How does a binder grip a mostly helical surface where small nonpolar side chains lie among polar and charged ones? This site on antibiotic biosynthesis monooxygenase from Spirochaetales offers alanine, valine and methionine to cover, but also serine, histidine and glutamate, which are costly to strip of water unless they find new partners.

Target sequence: MIVRVIRVHVKPEYIEQFETATRANHEGSLSEEGVLRFDVLRNPEGRGEYLLYEVYANHAATETHKQTSHYAVWKETVAEMMARPRESESYEVVAPTGRAAWKVSEA

Starting minibinder, 91 residues: SRIVRFAGKDVLETVRLIADAFPEDQAKRMLDASEKIAKGELKAAQEFLKYLQDAAKKSKSPKLKKALMMIILLVKFFIKEKKKALAAAAQ

Backbone model:
């Protein structure tokens, strides 16, 4: 499993549009077999500060995600909204090791 | 092709996400079109693109215009990949 943590800083005038576009990417991303989670987190004390917490089954799943329309459209849509470049870090899982512990359950 | 199926589904899910921001008749029209696109219908996508482009030009709401532009990009992606898939199948 690969975990990606993406730090996003959004210009204040684009917060609503950013959240709308990112919810669309979240929904599309959860439809991918290789995406176990795709969390969109907002800093309650830092306006316009977000963390994307993404869990992929493997490295190949991270490449598949970049080929999707929901990713491509998100990247283009939000480009003008960034107050600064996104910062991405990748992690491997130490714990928990089970795929089921990471997978989002459908309601 | 899986790319085409994902793109069609992305159109439908994105329309569902924002449908409440539009008048009921427009929302229904957009949902109906997006369902046909999710089934892979190229002509429905081409007609929907024209509708969306006109709606975006007429919109006085920056937020609605941005939402429409996002769907336009998704529909354009679907059309490109569908035409590519059809051309490949003809060879």
């Amino acid at each position: 499993m690969i975990v990606r943590v993406i730090r996003v800083h959004v210009k204040p005038e684009y917060i609503e549009q950013f959240e709308t576009a990112t919810r669309a990417n979240h929904e599309g991303s959860l439809s991918e077999e290789g995406v176990l989670r795709f969390d969109v987190l907002r800093n309650p004390e830092g306006r316009g500060e977000y963390l994307l917490y993404e869990v992929y089954a493997n490295h190949a799943a991270t490449e598949t995600h970049k080929q999707t329309s929901h990713y491509a459209v998100w990247k283009e849509t939000v480009a003008e909204m960034m107050a600064r470049p996104r910062e991405s870090e990748s992690y491997e899982v130490v714990a928990p090791t089970g795929r089921a512990a990471w997978k989002v359950s459908e309601a | 092709s899986r790319i085409v199926r994902f793109a069609g589904k992305d159109v439908l899910e994105t329309v569902r996400l924002i449908a409440d921001a539009f008048p009921e008749d427009q929302a229904k029209r957009m949902l109906d079109a997006s369902e046909k696109i999710a089934k892979g219908e190229l002509k429905a996508a081409q007609e929907f693109l024209k509708y969306l482009q006109d709606a975006a030009k007429k919109s006085k709401s920056p937020k609605l215009k941005k939402a429409l532009m996002m769907i336009i990009l998704l529909v354009k992606f679907f059309i490109k990949e569908k035409k590519k898939a059809l051309a490949a199948a003809a060879q």

Every structure and outcome here comes from computation, with nothing measured in an assay.

The binder meets the target with helices 1 and 4. Each round makes one substitution in the binder and compares it with the baseline, the best design so far, which changes only where stated.

Round 1. What happens on changing phenylalanine 77 to leucine?

Prediction: The substitution is computed to be strongly unfavorable. Phe77, on binder helix 4, rests against target Ser69, and with leucine the model cannot place the binder reliably. The smaller side chain may be a poor replacement for the broad, flat ring.

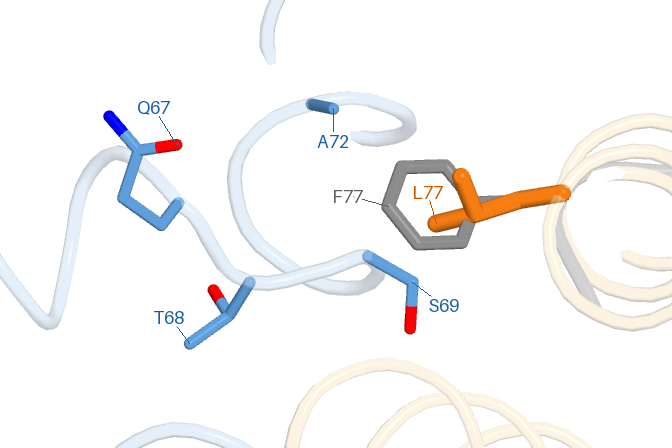
Phenylalanine 77 to leucine, overlaid on the earlier pose, with the old side chain gray, the new one orange and target Gln67, Thr68, Ser69 and Ala72 blue. The close-ups each come from a single predicted structure, whose polar contacts are dashed; the text goes by what most predictions agree on, which may be fewer bonds.

Round 2. How does lysine 63 to histidine fare?

Prediction: Predicted affinity falls sharply. Lys63, on binder helix 4, lies against target Glu16 and forms a salt bridge with it, whereas the variant has no dependable docking arrangement. Histidine is shorter and mostly uncharged at neutral pH, so it probably cannot sustain that pairing.

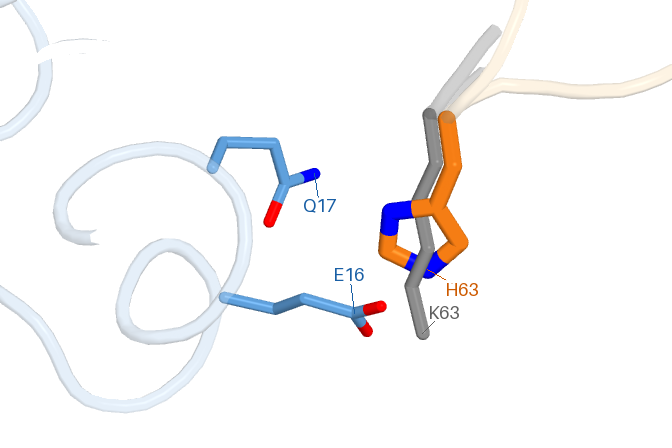
Lysine 63 to histidine, overlaid on the earlier pose beside target Glu16 and Gln17.

Round 3. What is the effect of leucine 73 to isoleucine?

Prediction: The variant is far less likely to bind, by the model. From helix 4, binder Leu73 touches target Val73 and Glu76; with isoleucine the whole placement becomes uncertain. The two are isomers, which suggests that branching next to the backbone fits poorly here.

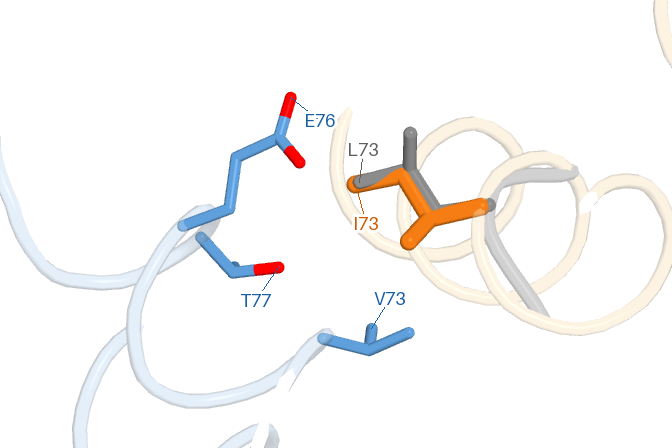
Leucine 73 to isoleucine, overlaid on the earlier pose near target Val73, Glu76 and Thr77.

Round 4. On helix 1, what follows from phenylalanine 6 to glutamine?

Prediction: The calculation strongly favors it. Binder Phe6 only grazes target Ser31 and Ser69, while glutamine hydrogen bonds to Ser31 and settles against target His70. An amide, able to donate and accept hydrogen bonds, seems better matched to this polar patch. Gln6 enters the baseline.

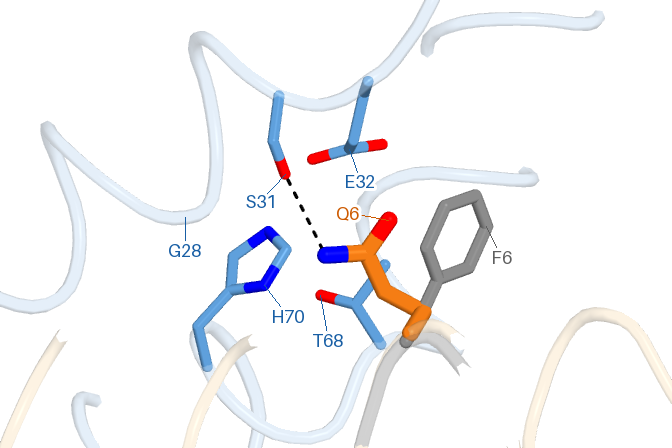
Phenylalanine 6 to glutamine, with target Ser31, Glu32, Thr68 and His70.

Round 5. Next door, how does alanine 7 to asparagine compare?

Prediction: It is predicted to be deleterious. Binder Ala7 hardly reaches target Ser69. Asparagine hydrogen bonds to that serine, and binder Phe77 gains contact with target Val73. These added contacts do not explain the decline.

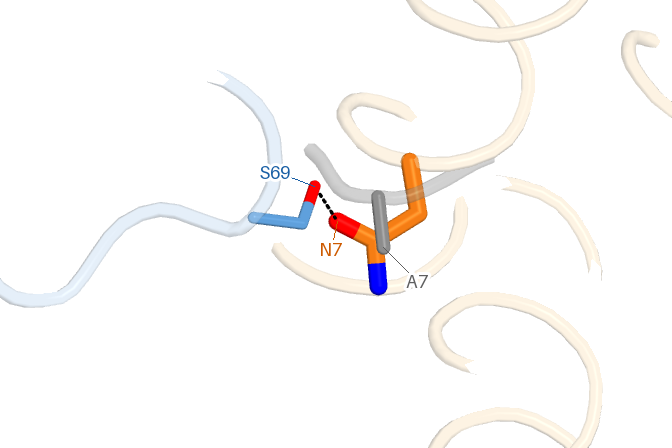
Alanine 7 to asparagine, beside target Ser69.

Round 6. What about alanine 7 to threonine?

Prediction: This one is computed to be neutral. Threonine replaces alanine's glancing touch on target Ser69 with packing and a hydrogen bond. As with asparagine, the bond may fail to earn more than it costs to take polar groups out of water. The baseline keeps Ala7.

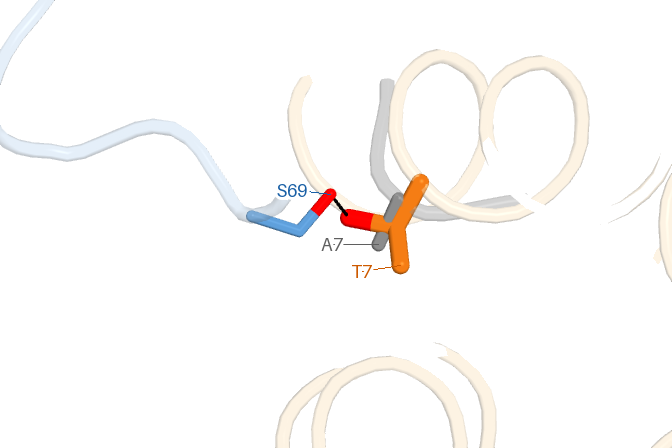
Alanine 7 to threonine, beside target Ser69.

Round 7. What comes of phenylalanine 77 to arginine?

Prediction: The calculation heavily disfavors it. The baseline ring leans on target Ser69, but the arginine variant yields no trustworthy complex. Since neither leucine nor a long, charged side chain can stand in, the aromatic shape itself probably matters.

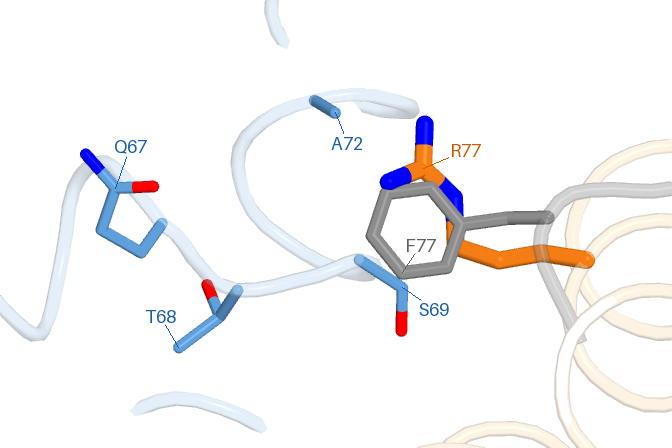
Phenylalanine 77 to arginine, with target Gln67, Thr68, Ser69 and Ala72.

Round 8. How does the design respond to leucine 74 to valine?

Prediction: Predicted affinity drops steeply. Leu74, on binder helix 4, covers target Ser69 and Val73, and with valine the model is unsure where the binder sits. Valine is shorter and less suited to a helix, and either property could be responsible.

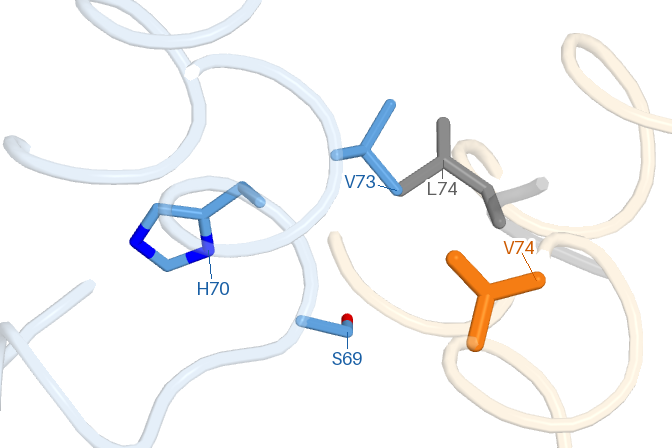
Leucine 74 to valine, near target Ser69, His70 and Val73.

Round 9. What does leucine 73 to lysine do?

Prediction: It is predicted to be highly deleterious. Binder Leu73 meets target Val73 and Glu76, whereas the lysine variant cannot be docked with confidence. Lysine could in principle pair with the glutamate, but this baseline appears to depend on the fit of leucine.

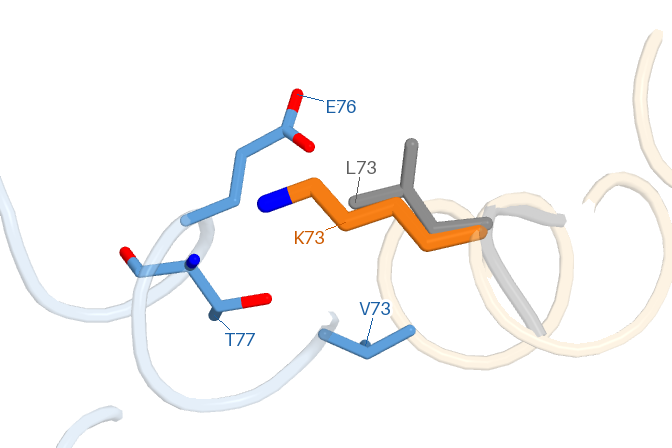
Leucine 73 to lysine, overlaid on the earlier pose near target Val73, Glu76 and Thr77.

Round 10. Also on helix 4, what results from lysine 66 to phenylalanine?

Prediction: Predicted affinity rises. Binder Lys66 touches target Gln17 and Met81 and forms a salt bridge with Glu80. Phenylalanine gives up the bridge but spreads across target Gln17, Thr20, Thr77 and Met81, and covering their nonpolar parts plausibly outweighs the lost charge pair. Elsewhere, binder Gln6 gains contact with target Thr68, and binder Met70 loses target Ala24. Phe66 is carried forward.

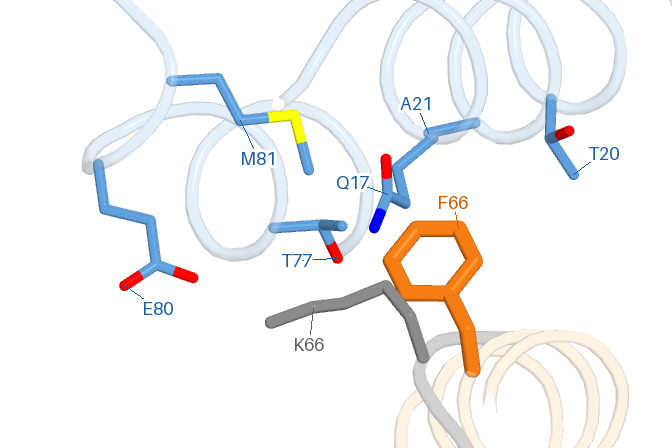
Lysine 66 to phenylalanine, with target Gln17, Thr20, Thr77, Glu80 and Met81.

Round 11. How does glutamate 13 to isoleucine turn out?

Prediction: The variant is more likely to bind, by the model. Glu13, on binder helix 1, has no lasting target contact, while isoleucine lies against target Glu27. The gain may reflect both new packing and removal of a negative charge near that glutamate. Binder Leu73 loses target Glu76 and binder Phe77 loses target Thr68, but Ile13 joins the baseline.

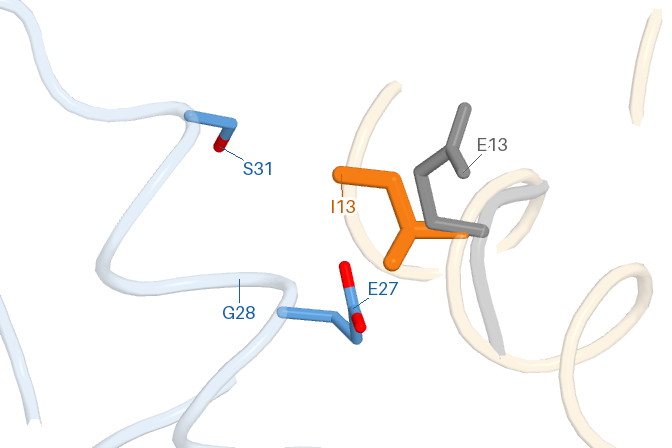
Glutamate 13 to isoleucine, near target Glu27, Gly28 and Ser31.

Round 12. What is the outcome of leucine 73 to phenylalanine?

Prediction: Predicted affinity is about unchanged. Binder Leu73 now touches only target Val73. The ring reaches target Ala72 and Glu76 as well, and binder Met70 picks up target Val73. There is evidently room for more bulk, without a clear reward, so leucine stays.

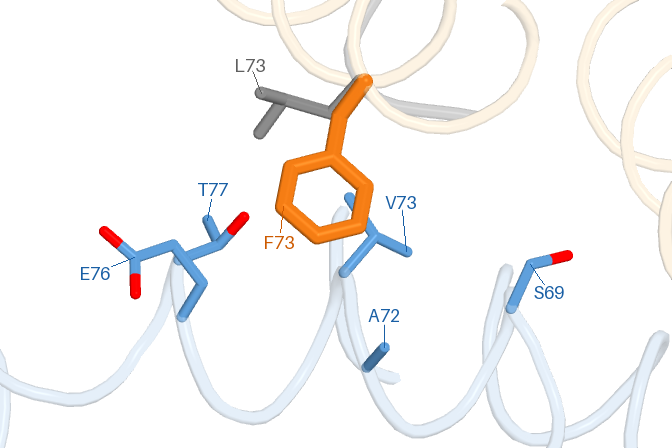
Leucine 73 to phenylalanine, with target Ala72, Val73 and Glu76.

Round 13. On helix 1, what does leucine 17 to lysine bring?

Prediction: It is computed to be unfavorable. Binder Leu17 sits against target Arg23 and Ala24; lysine instead lies along target Glu27 and forms a salt bridge with it. Binder Lys9 also gains a hydrogen bond to the backbone of target Ser31, and binder Phe77 regains target Thr68. The lost nonpolar packing seems worth more than all of these.

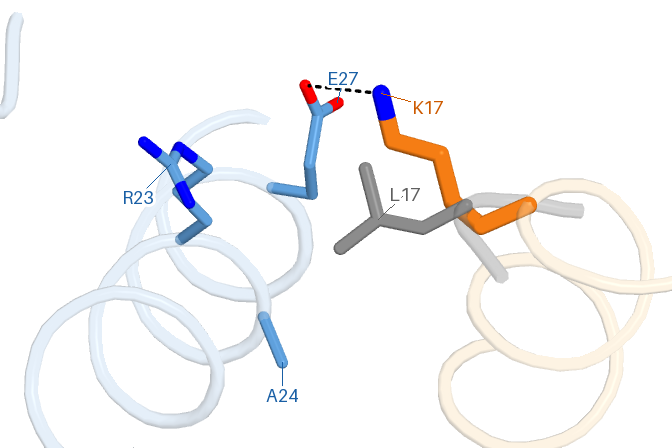
Leucine 17 to lysine, with target Arg23, Ala24 and Glu27.

Round 14. On helix 4, how does methionine 70 to phenylalanine perform?

Prediction: The calculation shows no real preference. Binder Met70 contacts target Thr20 and Ala21. Phenylalanine keeps Ala21 and trades Thr20 for target Ala24, Val73 and Thr77. Either nonpolar side chain apparently fills this space adequately, and the baseline retains methionine.

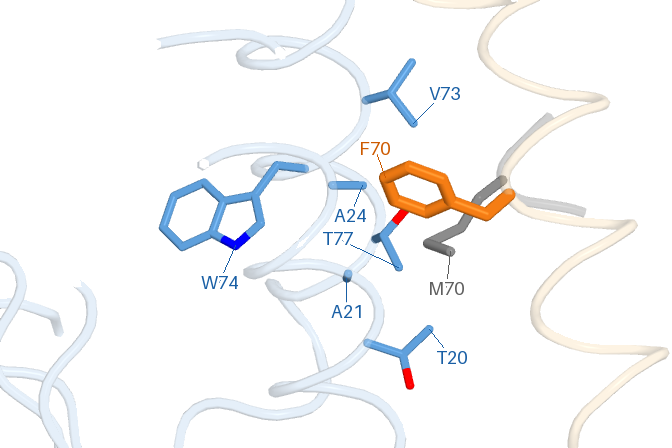
Methionine 70 to phenylalanine, among target Thr20, Ala21, Ala24, Val73 and Thr77.

Round 15. What does leucine 73 to lysine do on the present baseline?

Prediction: This time it is predicted to be neutral. Lysine preserves leucine's contact with target Val73, reaches target Glu76 and hydrogen bonds to target Thr77. Since round 9 the binder has acquired Phe66 and Ile13, which together may steady the interface enough to tolerate the change. Leucine is kept.

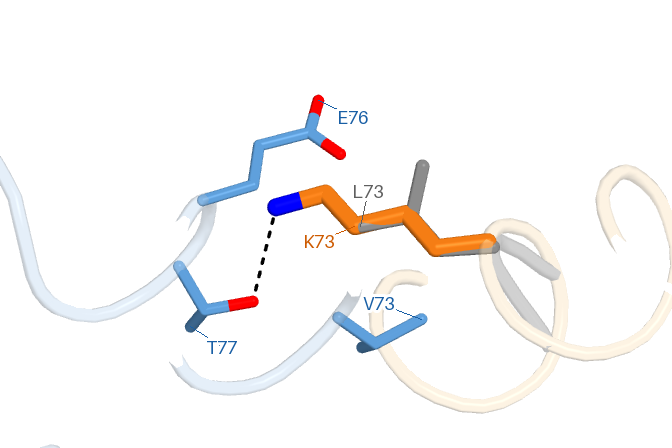
Leucine 73 to lysine, with target Val73, Glu76 and Thr77.

Round 16. Near the start of helix 1, what follows from arginine 2 to tyrosine?

Prediction: The variant is about as likely to bind, by the model. Binder Arg2 just brushes target Thr64, and tyrosine rests on it more fully. Binder Ile3, Leu73 and Phe77 gain contacts with target Gln67, Glu76 and Thr68, respectively, yet no clear advantage results. Arginine remains.

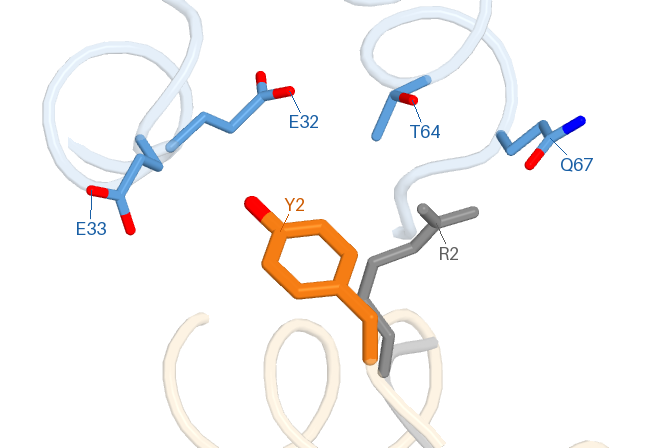
Arginine 2 to tyrosine, near target Glu32, Glu33, Thr64 and Gln67.

Round 17. How does leucine 12 to glutamate fare?

Prediction: It is computed to be neutral. Neither side chain at this helix 1 position keeps in touch with the target, which probably explains why a new charge matters so little. The baseline is unchanged.

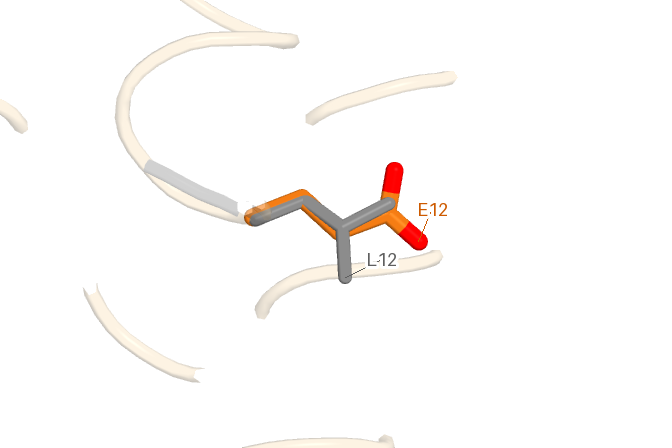
Leucine 12 to glutamate, with no target residue near enough to draw.

Round 18. What happens with phenylalanine 66 to isoleucine?

Prediction: The calculation disfavors it. In this baseline, binder Phe66 spans target Gln17, Thr20, Ala21, Thr77 and Met81, of which isoleucine retains only Gln17 and Met81. Binder Met70 gains target Val73 and Thr77, and binder Leu73 gains target Glu76, without making up the difference. The position seems to need breadth as well as nonpolar character.

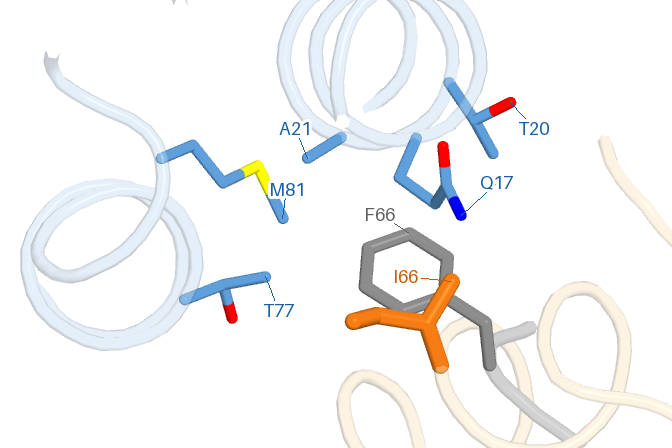
Phenylalanine 66 to isoleucine, with target Gln17, Thr20, Ala21, Thr77 and Met81.

The best design overall combines phenylalanine 6 to glutamine, lysine 66 to phenylalanine and glutamate 13 to isoleucine. By the model, it is far more likely to bind than the starting design, and its interface is predicted with confidence.

Final sequence: SRIVRQAGKDVLITVRLIADAFPEDQAKRMLDASEKIAKGELKAAQEFLKYLQDAAKKSKSPKLKFALMMIILLVKFFIKEKKKALAAAAQ

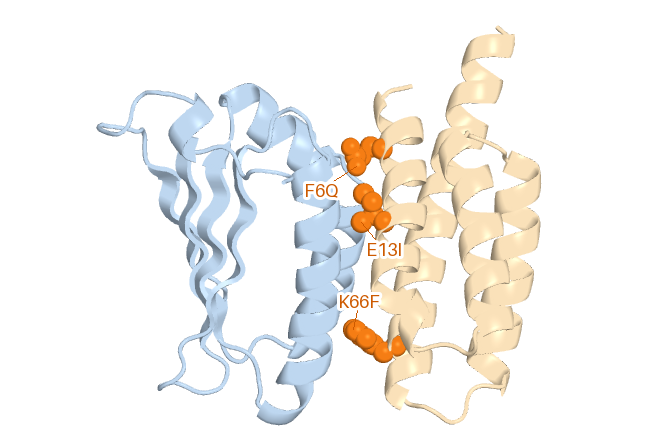
The whole final complex, target pale blue and binder pale orange, with side chains that differ from the start as orange spheres.

Against this target, the predictions favor a helix 1 that offers polar partners first and nonpolar packing further along. Binder Gln6 hydrogen bonds to target Ser31, and binder Asp10, never varied here, bonds to target Ser69 and His70. Binder Ile13 then lies on target Glu27, and binder Leu17 on target Arg23 and Ala24, each preferred to the charged alternative compared with it.

On helix 4, they favor aromatic rings at binder position 66, over the target patch between Gln17 and Met81, and at position 77, against target Ser69 and Ala72. Leucine is preferred to valine at binder position 74, and lysine to histidine at 63, though the latter comparison comes only from the starting design. Position 70 accepts methionine or phenylalanine. Leucine is the safest choice at 73, where phenylalanine and lysine are tolerated in the final design.

The predictions argue against shrinking the binder's packing residues at 66, 74 and 77, placing isoleucine at 73 or asparagine at 7, and putting a positive charge at 17 or 77. An extra hydrogen bond or salt bridge is not enough on its own to raise predicted affinity, particularly when it displaces a well-fitted nonpolar side chain.